# Tuning a minibinder against a nematode Hsp90 cochaperone

The starting design is a 71-residue helical minibinder that lays its first helix across an Hsp90 cochaperone from Rhabditida. Structures and binding outcomes here all come from prediction, and none has been measured.

Target: MREWTKAKRAYEDALTIDPSNVEAIEGLRNCFRSNDEDPEKARERALEDPEVQAILRDPGMRLLLEQMSQDPGAVREHLQIPDIAAKLLKLREAGIIQMR

Starting design: SDDGLMFVADLLIALVIYYSKKGDKKEAKISLKALYKTIKDIKDPDLKEELLKITEALAEKYGIKGYEENN

The two are predicted to dock like this:
């Protein structure tokens, strides 16, 4: 789909084959530094998606965020709820949640 | 653990942007305050620094003030 996504995937595949591949390590590092990988811009692009907006407005997600604002460490308990987990996966695929 | 806190931080960043673009300044500020509090509990200093920079940039971009501790 997007060329920066293809480049990131190619470097990740190279590290799967050879974890010490210096070129792939440096390539991923550069992808994270590029303007195409700007986390703020990626989130803003994802927020234009009506499916993402619907997830963020979902009452169950609102309850989750309200509880996490009070106790950020409770997230693991919420991830055991299948409906919550599915929505969070969608947010990750869209670029809202960036696992580091 | 930082894994859960990073997850919460990413969601709160998205909500700050979402509410700011909708003109809902109250919810945007609530989200940014929650983000700031979440970052305080993060142990990894590189992750904490990165998220604090994002928090500051969001505050500046959308004109949000008073999201830090009361003072």
């Amino acid at each position: 789909m997007r060329e920066w996504t293809k480049a990131k995937r190619a470097y990740e595949d190279a590290l799967t084959i050879d974890p010490s591949n210096v070129e792939a390590i440096e390539g991923l590092r550069n992808c994270f530094r590029s303007n195409d990988e700007d986390p703020e811009k990626a989130r803003e692009r994802a927020l234009e998606d009506p499916e993402v907006q619907a997830i963020l407005r979902d009452p169950g997600m609102r309850l989750l965020l309200e509880q996490m604002s009070q106790d950020p460490g409770a997230v693991r308990e919420h991830l055991q709820i299948p409906d919550i987990a599915a929505k969070l996966l969608k947010l990750r695929e869209a670029g809202i949640i960036q696992m580091r | 653990s930082d894994d859960g806190l990073m997850f919460v931080a990413d969601l709160l960043i998205a909500l700050v942007i979402y509410y700011s673009k909708k003109g809902d300044k109250k919810e945007a500020k609530i989200s940014l305050k929650a983000l700031y509090k979440t970052i305080k509990d993060i142990k990894d200093p590189d992750l904490k620094e990165e998220l604090l920079k994002i928090t500051e940039a969001l505050a500046e971009k959308y004109g949000i003030k008073g999201y830090e501790e009361n003072n």

The binder's Phe7, Leu11, Ala14 and Leu15 face a nonpolar patch that includes the target's Leu56, Leu65, Leu88, Ile96 and Ile97. Around it, the binder's Asp10, Glu27, Glu50 and Lys61 pair with the target's Arg43, Arg62, Arg100 and Glu44, respectively.

Each variant is compared with the baseline, the best design so far. Changes are always to the binder, and the residues they contact belong to the target.

## 1. What does Asp10Ala do?

Asp10, in the first helix, forms a salt bridge with Arg43, rests against Ile97 and hydrogen-bonds to the backbone of Gln98.

Prediction: Binding is reduced, and the variant cannot be placed reliably on the target. Alanine's methyl group can form neither salt bridges nor hydrogen bonds, which probably explains the loss.

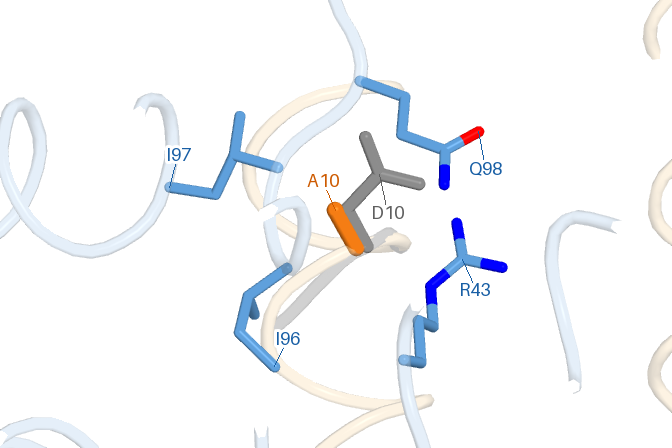
Asp10Ala overlaid on the baseline pose near Arg43, Ile97 and Gln98, with the old side chain gray, the new one orange and target residues blue. These views use one predicted model apiece and draw its polar contacts as dashes; the discussion ignores those that don't recur across predictions.

## 2. How does Tyr18Leu fare?

Farther along the same helix, Tyr18 lies against Gln53 and Arg57.

Prediction: The variant is expected to bind more tightly. Leucine keeps the Gln53 contact, and the binder's Ala14 now reaches Leu56. A smaller nonpolar side chain may let the helix settle closer. Tyr18Leu joins the baseline.

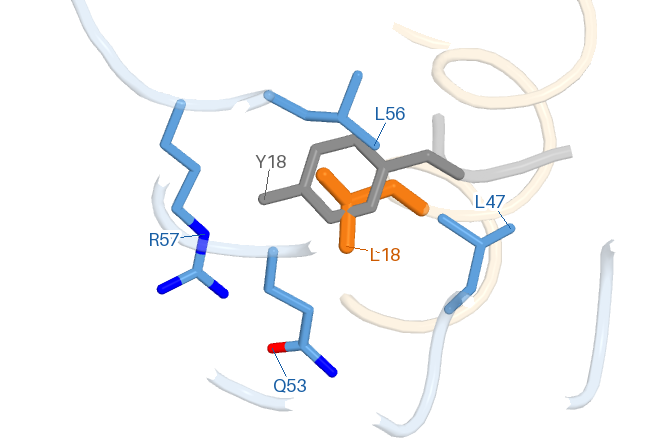
Tyr18Leu with the target's Leu47, Gln53, Leu56 and Arg57.

## 3. What happens with Lys21Leu and Glu50Met?

Lys21, in the first helix, only grazes Glu44. Glu50, in the third, forms a salt bridge with Arg100.

Prediction: Affinity falls sharply, and no dependable binding mode emerges. Both changes replace a charge with a greasy side chain near an oppositely charged target residue. That could be costly, but their effects cannot be separated.

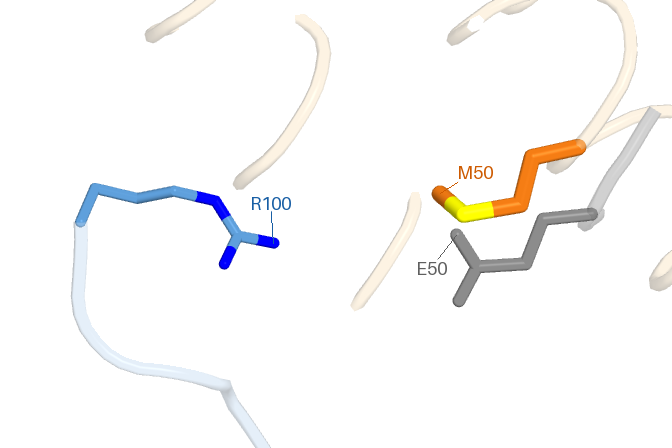
Glu50Met beside the target's Arg100.

## 4. What about Tyr19Ile with Glu50Leu?

Tyr19, in the first helix, hydrogen-bonds to Arg62, while Glu50 pairs with Arg100.

Prediction: Binding is greatly reduced, leaving the binder's position uncertain. Neither replacement offers arginine a polar partner. Glu50 has now changed in two unfavorable variants, though never alone, so its own role remains open.

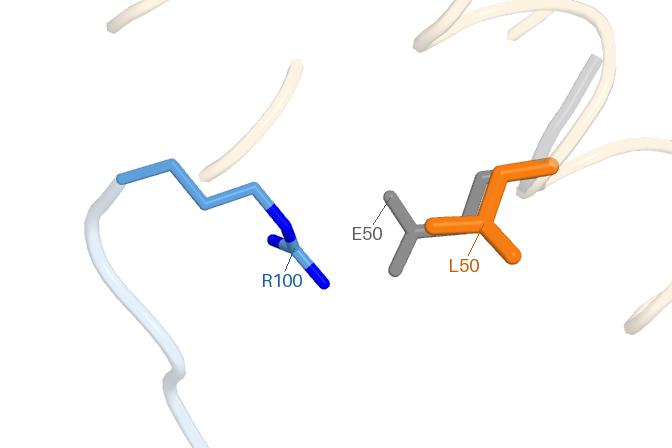
Glu50Leu overlaid on the baseline pose near Arg100.

## 5. How does the interface respond to Phe7Met?

In the baseline, Phe7 of the first helix nestles against Met68, Val75 and Ile97.

Prediction: Affinity rises. Methionine keeps Met68 and Ile97 and touches Leu88 in place of Val75, while the binder's Ala14 loses Ile96. A flexible chain may fit this nonpolar pocket better than a rigid ring. Phe7Met is carried forward alongside Tyr18Leu.

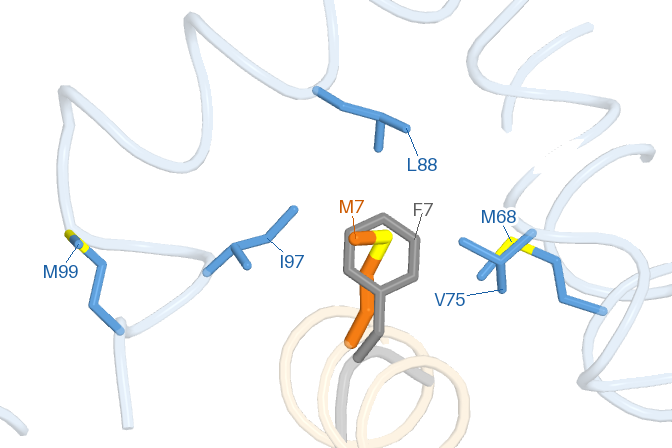
Phe7Met among the target's Met68, Val75, Leu88, Ile97 and Met99.

## 6. What is the effect of Asp10Trp?

Asp10 now pairs with both Arg43 and Arg100, touches Ile97, and makes backbone hydrogen bonds involving Arg43 and Gln98.

Prediction: The variant is expected to bind far more weakly, with no trustworthy placement. Tryptophan removes the negative charge and probably crowds a site suited to a short polar group.

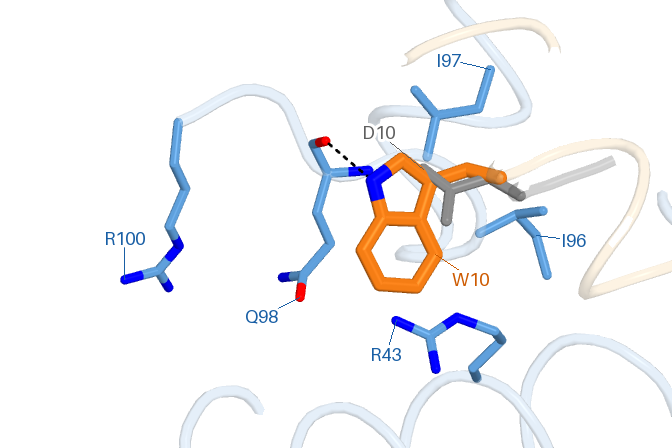
Asp10Trp with the target's Arg43, Ile97, Gln98 and Arg100.

## 7. What follows from Ala14Tyr?

Ala14 sits midway along the first helix, against Leu47 and Leu56.

Prediction: Affinity drops steeply, and the complex has no well-defined arrangement. If even a methyl group reaches these leucines, there is probably too little room for an aromatic ring.

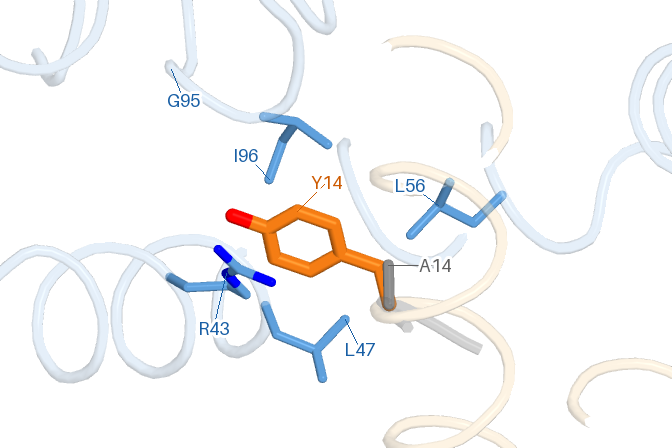
Ala14Tyr near the target's Leu47, Leu56, Gly95 and Ile96.

## 8. Where does Leu5Met lead?

Leu5, near the start of the first helix, leans on Pro72.

Prediction: Binding is essentially unchanged. Methionine touches the same proline, and the binder's Ala14 regains Ile96. These similarly sized nonpolar side chains seem to do the same job. The baseline keeps Leu5.

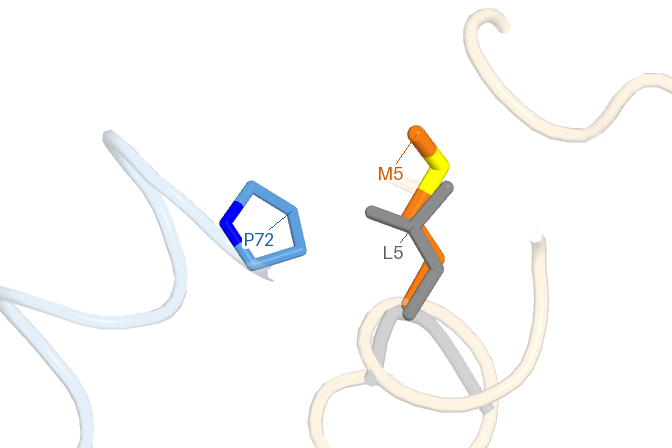
Leu5Met beside the target's Pro72.

## 9. How do Lys25Glu and Glu27Asn play out?

Both positions are in the second helix. Lys25 has no consistent contact with the target, whereas Glu27 forms a salt bridge with Arg62.

Prediction: The pair is expected to reduce affinity greatly, and the docking becomes unreliable. Asparagine cannot make that salt bridge, but reversing the charge at position 25 could also disturb the binder itself. The cause stays unresolved.

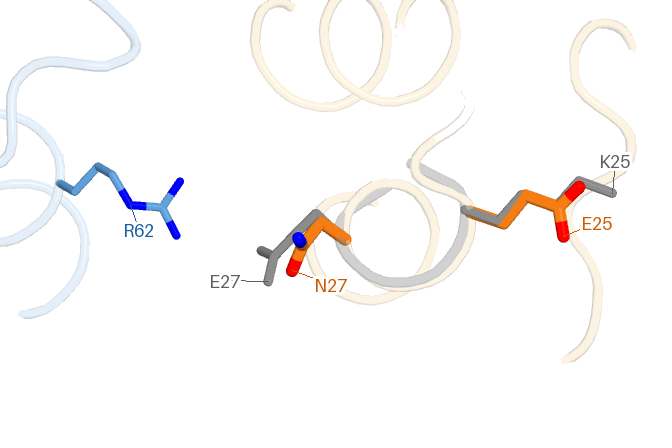
Glu27Asn and Lys25Glu overlaid on the baseline pose, with the target's Arg62.

## 10. What does Leu11Ala do?

Leu11 points from the first helix into the nonpolar patch, touching Leu65 and Ile97.

Prediction: Affinity stays about level. Alanine retains only Leu65, and the binder's Asp10 loses its salt bridge to Arg43. Meanwhile, Ala14 gains Ile96, and both Leu15 and Tyr19 settle against Arg62. This repacking may offset the lost bulk. Leu11 stays in the baseline.

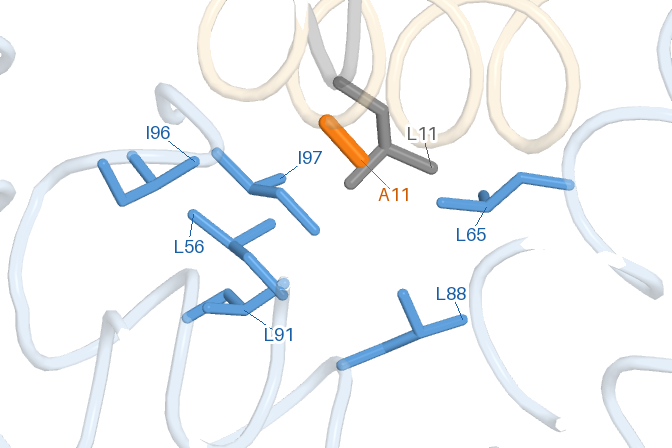
Leu11Ala with the target's Leu56, Leu65, Leu88, Leu91 and Ile97.

## 11. What comes of Asp10Glu with Glu27Asp?

Asp10 pairs with Arg43 and Arg100, and Glu27 with Arg62. Both changes preserve charge, lengthening one side chain and shortening the other.

Prediction: Binding is strongly reduced. Glu10 keeps Ile97 and the Gln98 backbone bond but loses its salt bridges, and Asp27 scarcely reaches Arg62. Elsewhere in the binder, Glu50 and Met6 lose Arg100, while Met6 gains Met99 and Ala14 gains Ile96. Reach appears to matter as well as charge, although neither change is isolated.

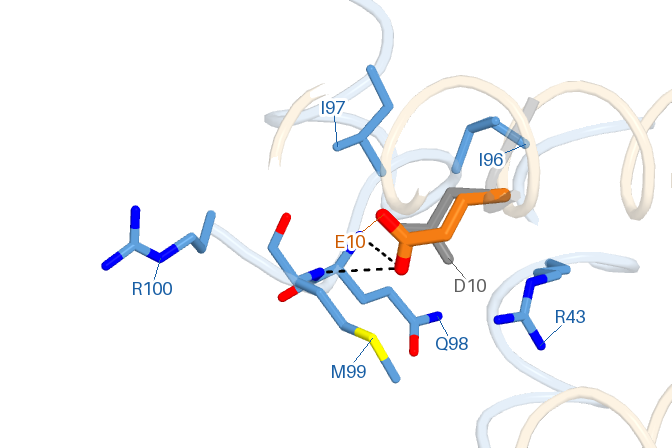
Asp10Glu with the target's Arg43, Ile97, Gln98 and Arg100.

## 12. How does Ile17Asn fare?

Ile17, in the first helix, lies against Glu44 and Leu47.

Prediction: Affinity falls. Asparagine still touches Leu47 but no longer meets Glu44. Its polar amide is likely a poorer cover for the leucine than isoleucine's branched hydrocarbon.

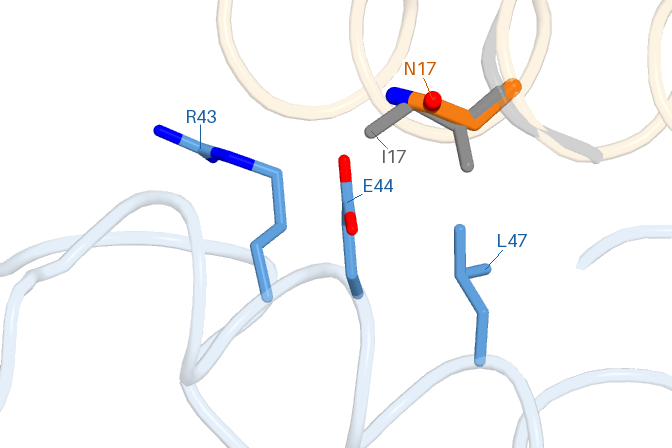
Ile17Asn beside the target's Arg43, Glu44 and Leu47.

## 13. What happens with Leu18Gln?

Leu18, introduced in variant 2, rests against Gln53.

Prediction: The variant is expected to bind much more weakly, and its orientation is left in doubt. Although Gln53 is polar, Leu47 and Leu56 lie nearby, so this site probably prefers a hydrocarbon to an amide.

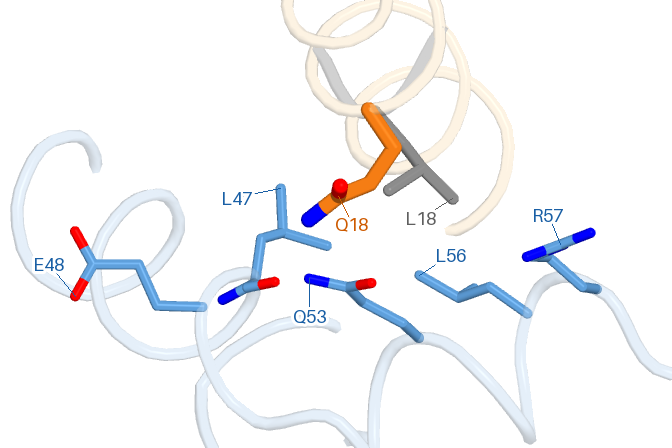
Leu18Gln overlaid on the baseline pose near Leu47, Gln53, Leu56 and Arg57.

## 14. What about Leu18Asp with Asp24Asn?

Leu18 contacts Gln53, while Asp24 sits in a binder loop and makes no lasting contact with the target.

Prediction: Binding is heavily reduced, with no convincing complex. Given the glutamine result, a charge at position 18 is the likelier cause, even with Arg57 nearby. A contribution from the loop change cannot be excluded.

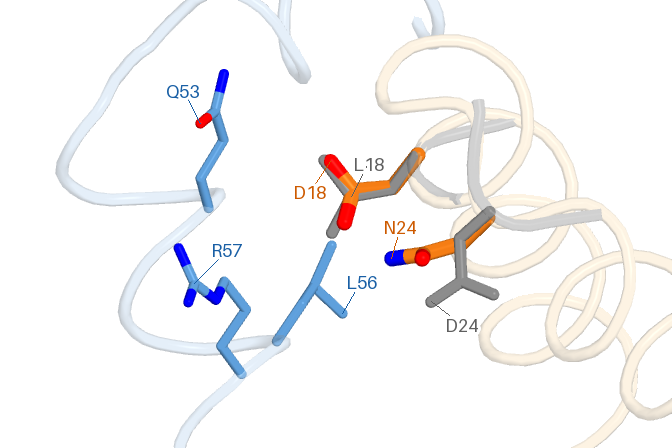
Leu18Asp and Asp24Asn overlaid on the baseline pose, with the target's Gln53, Leu56 and Arg57.

## 15. What is the effect of Leu11Gln?

Leu11 sits against Leu65 and Ile97, within the nonpolar patch.

Prediction: Affinity plunges, and the binder cannot be positioned with any certainty. Since alanine is tolerated here, losing leucine's contacts is unlikely to be the whole explanation. More probably, burying an amide without hydrogen-bond partners is costly.

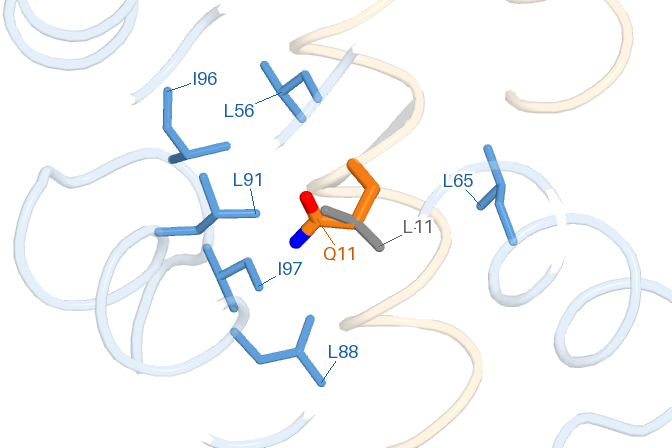
Leu11Gln overlaid on the baseline pose near Leu56, Leu65, Leu88, Leu91 and Ile97.

## 16. What does Asp10Ala do on the current baseline?

The change from variant 1 returns, now alongside Met7 and Leu18. Here Asp10 engages Arg100 as well as Arg43, Ile97 and the Gln98 backbone.

Prediction: Binding is greatly reduced, again without a reliable fit. The larger penalty may reflect aspartate's added pairing with Arg100, or simply a better baseline with more to lose.

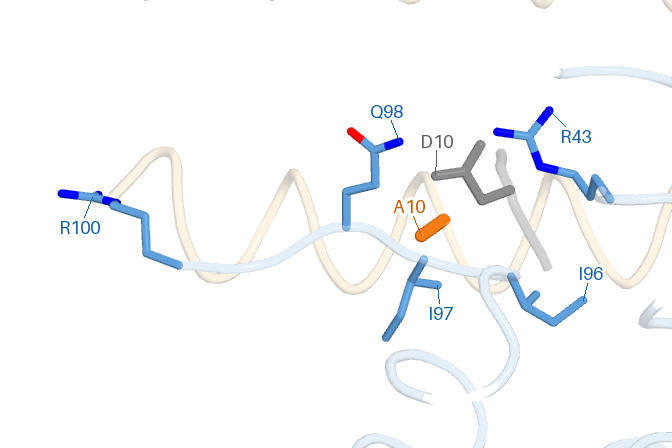
Asp10Ala with the target's Arg43, Ile97, Gln98 and Arg100.

## 17. How do Leu5Trp and Lys22Tyr play out?

These positions lie at opposite ends of the first helix. Leu5 touches Pro72, and Lys22 sits near the similarly charged Arg57.

Prediction: Affinity rises substantially. Trp5 spans Ser69 and Pro72, and Tyr22 rests on Gln53. The binder's Ala14 gains Ile96 and Leu18 gains Leu47, while Met7 loses Leu88 and Glu27 loses its salt bridge to Arg62.

Broader aromatic contact and relief of charge repulsion could both help, but neither change can be credited alone. Both enter the baseline.

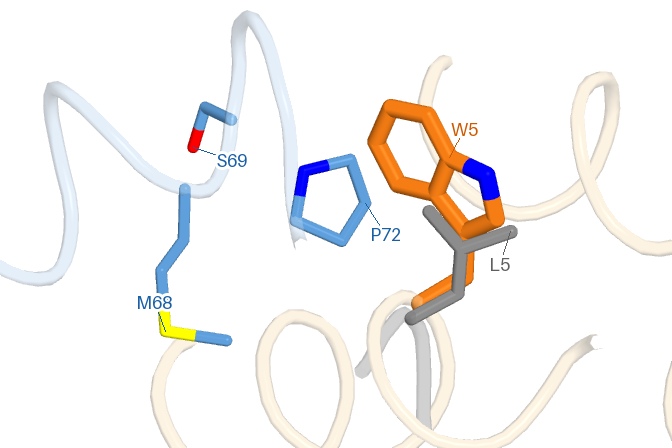
Leu5Trp with the target's Met68, Ser69 and Pro72.

## 18. Where does Ile13Lys lead?

Ile13, in the first helix, lies alongside Arg43.

Prediction: Binding is about the same. Lysine keeps that contact and forms a salt bridge with Glu40, but brings its positive charge close to Arg43. The binder's Met7 regains Leu88, Leu15 gains Leu56 and Leu65, and Glu50 loses its pairing with Arg100. The gains and losses may cancel, and Ile13 stays.

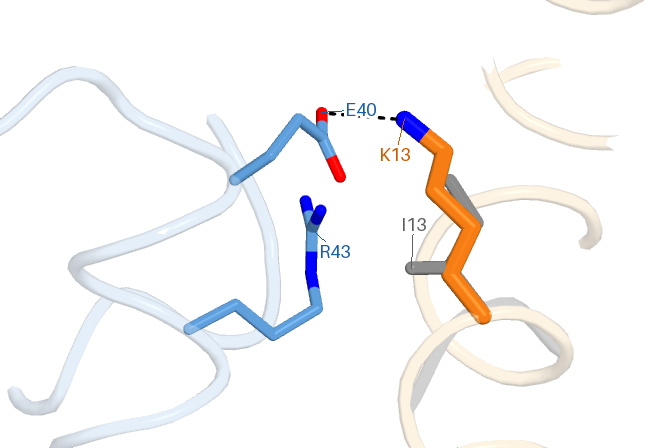
Ile13Lys beside the target's Glu40 and Arg43.

## The resulting design

The best design overall is variant 17, carrying Leu5Trp, Phe7Met, Tyr18Leu and Lys22Tyr. It is predicted to bind far more tightly than the starting design, and its interface is modelled with confidence.

Final design: SDDGWMMVADLLIALVILYSKYGDKKEAKISLKALYKTIKDIKDPDLKEELLKITEALAEKYGIKGYEENN

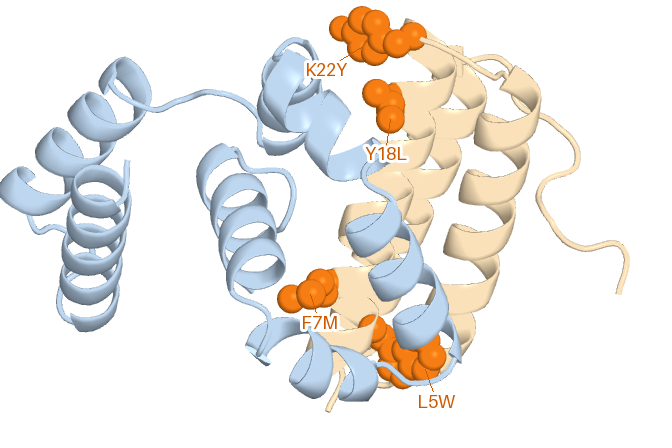
The whole final complex, with the target pale blue, the binder pale orange and side chains that differ from the start as orange spheres.

## What this target wants from a binder

The predictions favor a helix with a well-fitted nonpolar face. On the binder, that means flexible methionine at position 7 against the target's Met68 and Ile97, small alanine at 14 against Leu56 and Ile96, and isoleucine at 17 and leucine at 18 over Leu47. Position 11 accepts leucine or alanine. Aromatic residues at 5 and 22 are favored as a pair, covering the target's Ser69, Pro72 and Gln53.

The clearest polar preference is the binder's Asp10, which meets Arg43, Arg100 and the Gln98 backbone. Every variant replacing it has lower predicted affinity. The case for the binder's Tyr19, Lys21, Glu27 and Glu50 is less certain, since they change only in pairs, and the Glu27 and Glu50 salt bridges can each lapse without an overall penalty. The binder's Lys61 and Tyr62 bond to the target's Glu44 but remain untested.

The predictions argue against polar side chains at binder positions 11, 17 and 18, a bulky ring at 14, and any of the tested substitutes for aspartate at 10.